Q: The target is an MmcQ-like protein from Pseudomonadota: MNKHTVTEYLLKKPYTSVSQPFGEGVDVFKVKDKMFATFSLGSGKEKGTNGKMAGHYCINLKCEPNEALALRDIFDAVIPGYHMNKKLWNTVILDGSMPQGEIERMIDNSYLLVVSKMTKKDREIISIQL

The starting antibody Fv is: VH: QVQLQESGPGLVKPSETLSLTCTVSGFPNNKRSVHWVRQAPGKGLEWLGVINYKGLTLYNTPFTSRLTISVDTSKNQFSLKLSSVTAADTAVYYCARPEGQLLLHWGQGTLVTVSS VL: EIVLTQSPDFQSVTPKEKVTITCRASQSVANLLHWYQQKPDQSPKLLIKHASFLESGIPSRFSGSGSGTDFTLTINSLEAEDAATYYCQQTFSEEWTFGQGTKLEIK

Structure prediction before any mutation:
Amino acid sequence: MNKHTVTEYLLKKPYTSVSQPFGEGVDVFKVKDKMFATFSLGSGKEKGTNGKMAGHYCINLKCEPNEALALRDIFDAVIPGYHMNKKLWNTVILDGSMPQGEIERMIDNSYLLVVSKMTKKDREIISIQL
Amino acid sequence: QVQLQESGPGLVKPSETLSLTCTVSGFPNNKRSVHWVRQAPGKGLEWLGVINYKGLTLYNTPFTSRLTISVDTSKNQFSLKLSSVTAADTAVYYCARPEGQLLLHWGQGTLVTVSS
Amino acid sequence: EIVLTQSPDFQSVTPKEKVTITCRASQSVANLLHWYQQKPDQSPKLLIKHASFLESGIPSRFSGSGSGTDFTLTINSLEAEDAATYYCQQTFSEEWTFGQGTKLEIK
Repeated sequence: MNKHTVTEYLLKKPYTSVSQPFGEGVDVFKVKDKMFATFSLGSGKEKGTNGKMAGHYCINLKCEPNEALALRDIFDAVIPGYHMNKKLWNTVILDGSMPQGEIERMIDNSYLLVVSKMTKKDREIISIQL
Repeated sequence: QVQLQESGPGLVKPSETLSLTCTVSGFPNNKRSVHWVRQAPGKGLEWLGVINYKGLTLYNTPFTSRLTISVDTSKNQFSLKLSSVTAADTAVYYCARPEGQLLLHWGQGTLVTVSS
Repeated sequence: EIVLTQSPDFQSVTPKEKVTITCRASQSVANLLHWYQQKPDQSPKLLIKHASFLESGIPSRFSGSGSGTDFTLTINSLEAEDAATYYCQQTFSEEWTFGQGTKLEIK
């Protein structure tokens, strides 16, 4: 997957918008007003990541804590969320090692997890468009 | 091949109920929503509302008292009813099926004229 | 309700010219603004999605730009077949709205 295909996959989610509230270089994706993904190119200056992000597009995704730990054990490209709550977020390094279907599943799960915490009204509105 | 087809009477009398059907075929997954949009002659597009496959609806606010959108999953049919019509409800009525947030597949539209 | 105001309402254009159509939202719609083309007696056709992404099969002479409240559709070298009415649409709010339309005619 590349920057274009990941961006299109994220944006096709209902009520999803993109902005750069932290400046250029980091795209933030929100469903309504709640963040469910960030997307950026690793610079190599990411502390505590053993240089794994350098030169790769990386996506931050929300995840249930137990699944987040399991995914980090299964995939070398999945690390604790960089600049995110490390219990609730993973960083997925798009280095070519991850199956496209698994990246898409993790995106879907992040989106749905964020939606599940919304009000009943918002969940119903979003579900109409799913 | 995806097809949406609107059908119903071409003429409706004022104060009566306009009733339309949208038949959807050629989709491998019927778990998607259907939107209704209308266009008065010489005017712009007006979004009326949406229904999903579970029957949940959202209506454009000016129409909430008169508009009913429903689905019959056994027939793959979506219905629109607009009560208490006036000449202002004369329009071409479209049904459309989205992909994500985008109305990608449209029916041909059906003209409904409200006249005595 | 989010109101979308297009400009101009009507424009008579010459082939090969660059054409610019604007859409202004009454409040921010982020990038959840889409453009449709409608030719006479036809259903609307999606051109541009999410402000700036060209839909598959649409000629590259069409482009879109903007975010927030101000959006632009551009046709860089108009062709005769581009005579149509163009609509912007927002999907930011629960109730979707269209702009009033911009009709392009060939001189």

Where do they meet?

A: With each chain numbered sequentially, the heavy chain (HC) meets target residues Ser127 to Gln129 and reaches the backbone around target Pro14. The light chain (LC) covers the target helix bearing Leu11 and the strand from Thr16 to Val18. All structures and outcomes here are computed predictions, not measurements.

Q: What comes of LC His50 to Met with LC Phe53 to Gln?

A: The candidate scores far below the parent, the best design so far. His50 hydrogen-bonds to the backbone of target Leu11, and both original rings rest against that leucine. The replacements cannot be placed reliably, so neither is singled out.

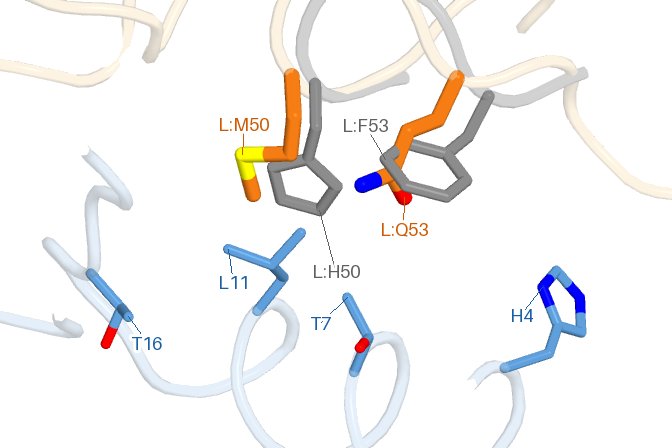
LC His50 to Met and Phe53 to Gln, old side chains gray and new orange, with target His4, Thr7 and Leu11 in blue. Throughout, dashed lines are the polar contacts of just the one model drawn; the text counts only contacts that most of the models share.

Q: And HC Asn52 to Glu with HC Gln101 to Tyr?

A: It scores about level, so the parent stays. Glu52 still touches target Ile128 but loses the hydrogen bond to Ser127. Tyr101 trades backbone hydrogen bonds for packing against target Pro14, Tyr15 and Gln129, which may compensate.

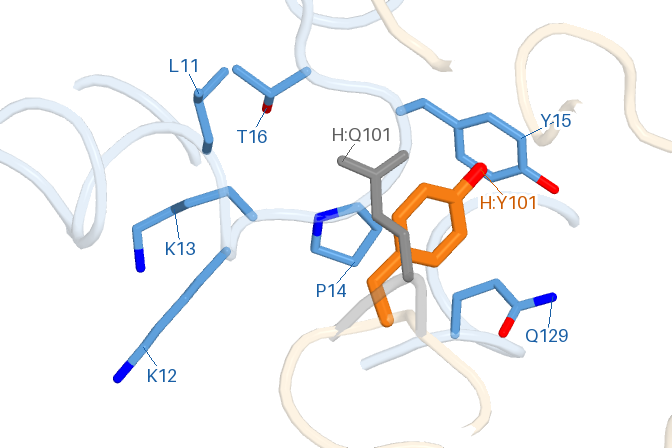
HC Gln101 to Tyr, with target Pro14, Tyr15 and Gln129.

Q: What about HC Gln101 to Lys with LC Asn31 to Trp?

A: This pair is expected to hurt badly. Both original amides hydrogen-bond to target backbone, Gln101 around Pro14 and Asn31 at Val18. Added charge or bulk may fit poorly, but there is no dependable structure to check.

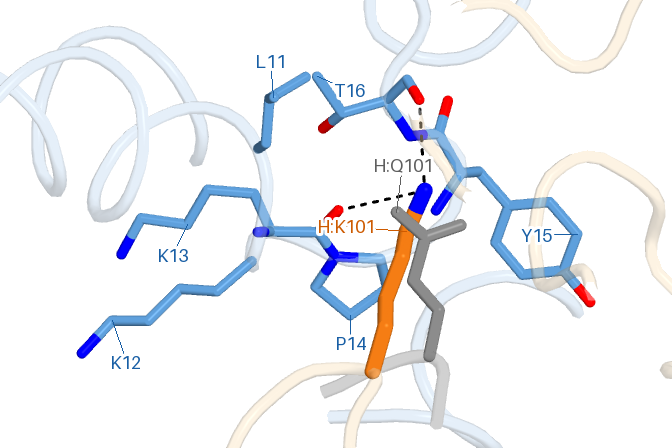
HC Gln101 to Lys, with target Leu11 through Thr16.

Q: How about LC Phe92 to Tyr with LC Glu94 to Lys?

A: It scores above the parent and replaces it. Position 92, which grazed target Tyr15, now also brushes Lys32 and Asp33, polar neighbors that may suit a hydroxyl. Position 94 stays against target Ile125. Either edit could be responsible.

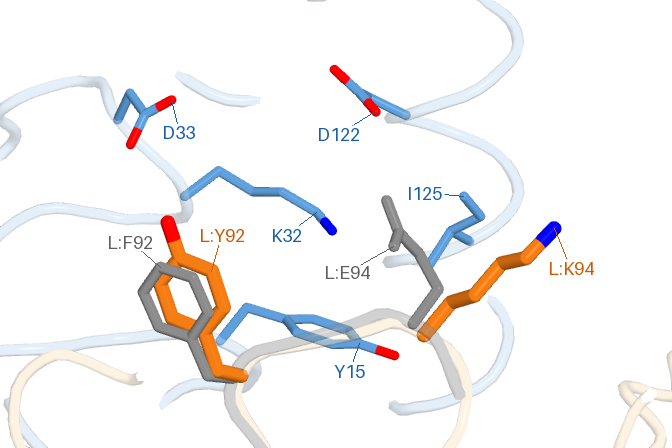
LC Phe92 to Tyr and Glu94 to Lys, with target Lys32, Asp33 and Ile125.

Q: And HC Asn52 to Trp with LC Asn31 to Leu?

A: The candidate scores far below the parent. No trustworthy arrangement emerges. The asparagines hydrogen-bond to the backbone of target Ser127 and Val18, respectively, where larger hydrophobic groups may not fit.

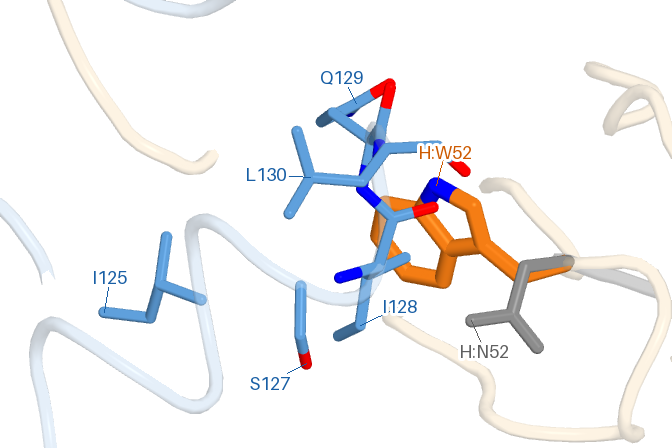
HC Asn52 to Trp, overlaid on the parent's pose, with target Ser127 and Ile128.

Q: What does HC Pro98 to Ala do?

A: It makes little difference and is not kept. Neither residue holds a steady contact with the target.

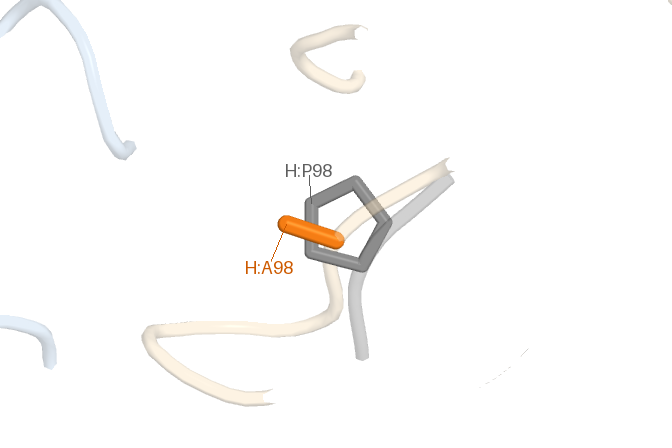
HC Pro98 to Ala, with no target residue near enough to draw.

Q: And LC Ser93 to Gly?

A: This edit is expected to help and is carried forward. Either residue only skims target Tyr15, but LC Trp96 gains a hydrogen bond to that tyrosine. Glycine's backbone freedom may let the loop settle better.

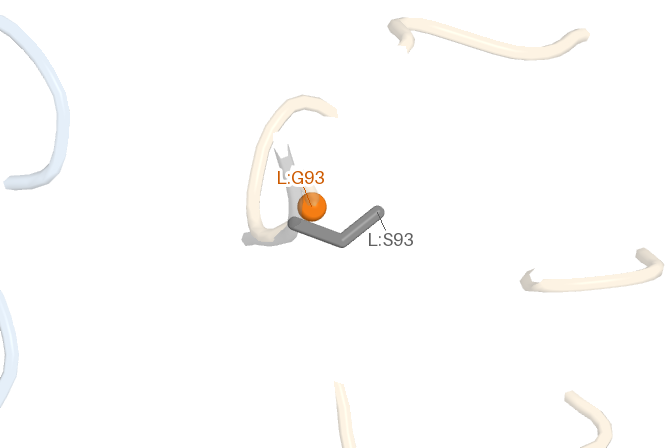
LC Ser93 to Gly, with no target residue near enough to draw.

Q: What about HC Pro98 to Ala with LC Lys94 to Asp?

A: Scoring above the parent, this candidate takes over. Asp94 keeps the contact with target Ile125 and adds salt bridges to Lys32 and Lys121, despite the like charge of nearby Asp122. Ala98 grazes target Gln129, which gains a hydrogen bond from HC Ser33. Since Ala98 alone was neutral in an earlier parent, Asp94 is the likelier cause.

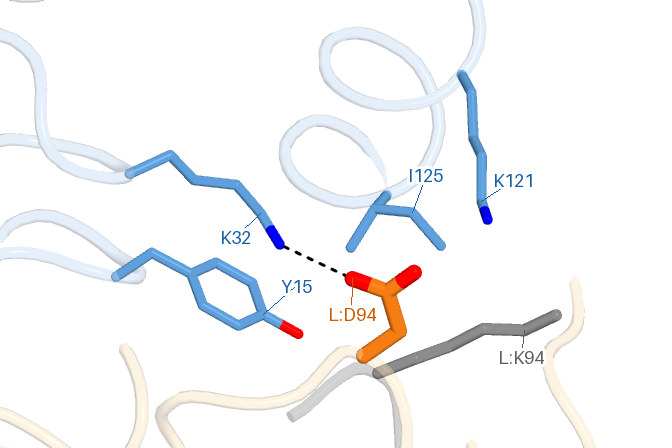
LC Lys94 to Asp, with target Lys32, Lys121 and Ile125.

Q: How does LC Asn31 to Leu fare alone?

A: It scores far below the parent. Leucine still touches target Val18 but loses the hydrogen bond to its backbone and the contact with Ser17. HC Ser33 and Gln101 also lose hydrogen bonds, suggesting a wider disturbance.

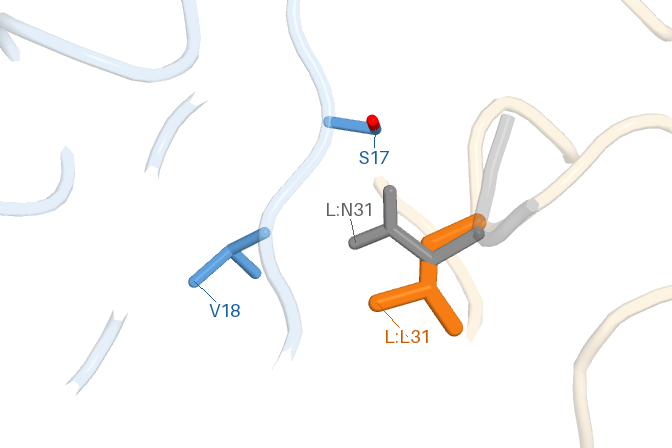
LC Asn31 to Leu, with target Ser17 and Val18.

Q: And HC Gly100 to Arg?

A: The result is roughly a tie, and the parent stays. Arginine lies against target Lys12 and Pro14, which glycine hardly reaches. Losses elsewhere, including the hydrogen bond from HC Gln101 to target Thr16, may cancel that gain.

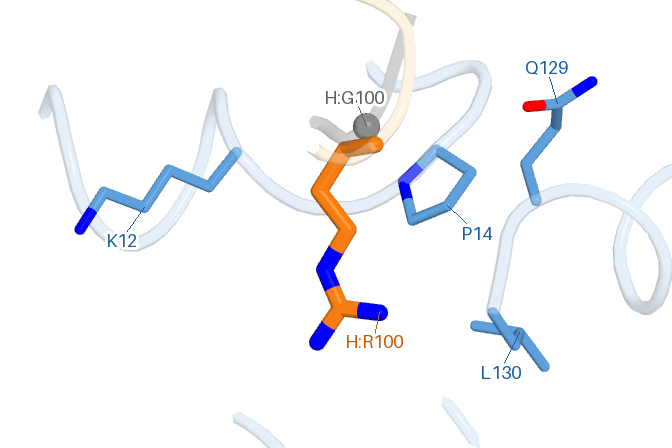
HC Gly100 to Arg, with target Lys12 and Pro14.

Q: What comes of LC Phe53 to Val?

A: That is expected to hurt, so phenylalanine remains. Its ring covers target Thr7 and Leu11, whereas valine makes no lasting contact. Though hydrophobic, valine seems too short to reach the helix.

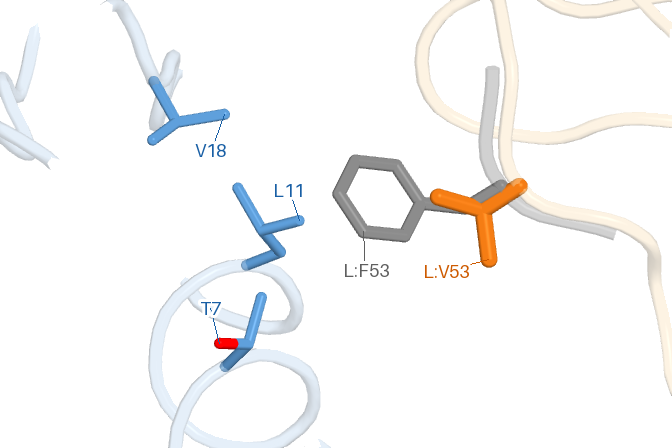
LC Phe53 to Val, with target Thr7 and Leu11.

Q: And HC Ser33 to Tyr with HC Val50 to Gln?

A: The pair scores about even with the parent and is set aside. Tyr33 exchanges a hydrogen bond to target Gln129 for one to the Leu130 backbone, and lies along Ile128 to Leu130. Gln50, like valine, touches target Ile128. HC Asn52 and Gln101 lose hydrogen bonds, perhaps offsetting the added packing.

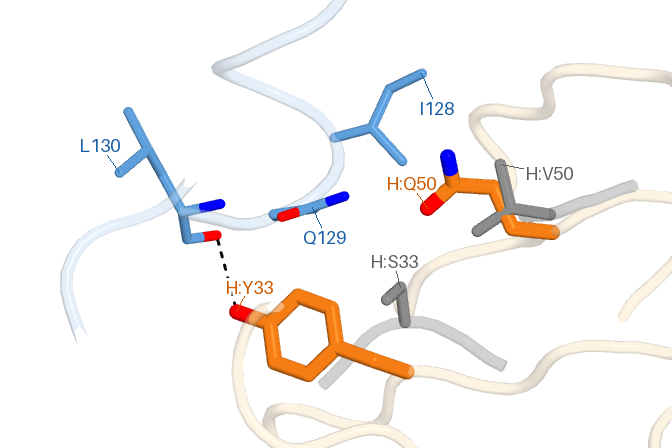
HC Ser33 to Tyr and Val50 to Gln, with target Ile128 through Leu130.

Q: What about LC Asn31 to Gly?

A: The score is essentially unchanged, and asparagine stays. Glycine gives up target Val18 and only brushes Ser17. The hydrogen bond thus looks dispensable, and leucine's problem is more likely its hydrophobic bulk beside the strand.

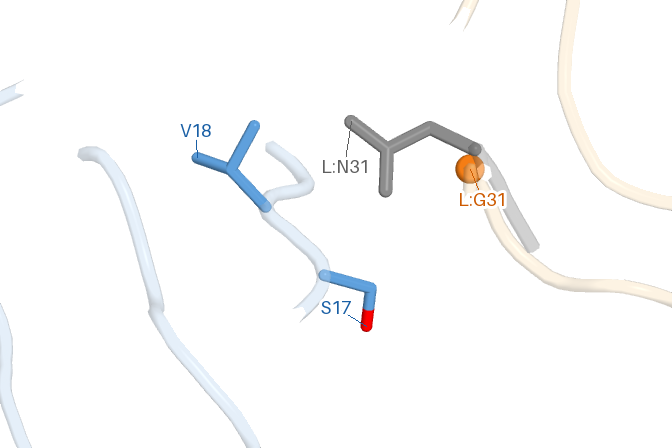
LC Asn31 to Gly, with target Ser17 and Val18.

Q: And LC Trp96 to Pro?

A: It scores above the parent and is kept. Tryptophan hydrogen-bonds to target Tyr15 and touches Gln129, while proline has no steady partner. HC Gln101 gains packing against target Pro14 and Tyr15, but other HC contacts disappear, so the contacts do not readily explain the gain.

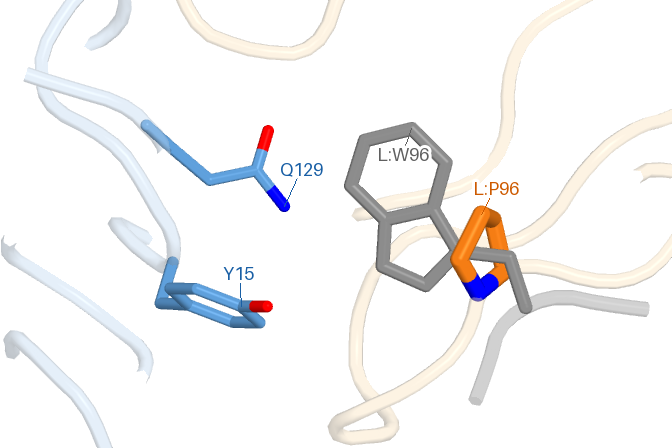
LC Trp96 to Pro, with target Tyr15 and Gln129.

Q: Which design is best overall?

A: That last candidate, which scores far above the start. It carries HC Ala98 and LC Tyr92, Gly93, Asp94 and Pro96: VH: QVQLQESGPGLVKPSETLSLTCTVSGFPNNKRSVHWVRQAPGKGLEWLGVINYKGLTLYNTPFTSRLTISVDTSKNQFSLKLSSVTAADTAVYYCARAEGQLLLHWGQGTLVTVSS VL: EIVLTQSPDFQSVTPKEKVTITCRASQSVANLLHWYQQKPDQSPKLLIKHASFLESGIPSRFSGSGSGTDFTLTINSLEAEDAATYYCQQTYGDEPTFGQGTKLEIK

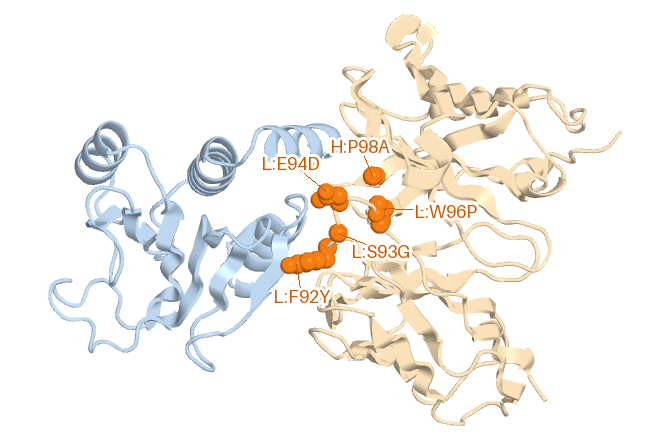
The final complex, target pale blue and binder pale orange, with side chains that differ from the start as orange spheres.

Q: What does this target want from a binder?

A: The predictions favor a short acidic side chain at LC 94, facing target Lys32 and Lys121, in a loop with Gly93 and Pro96. They also favor a ring at LC 53, joining LC His50 against target Leu11.

In the final model, the amides of HC Asn52, HC Gln101 and LC Asn31 hydrogen-bond to target backbone, although some replacements are tolerated. LC Leu32 covers target Tyr15 to Ser17, LC Tyr92 hydrogen-bonds to target Asp33, and LC Lys49 pairs with target Glu8.

Hydrophobic bulk at LC 31 and a short side chain at LC 53 are expected to hurt, while added packing alone promises no gain.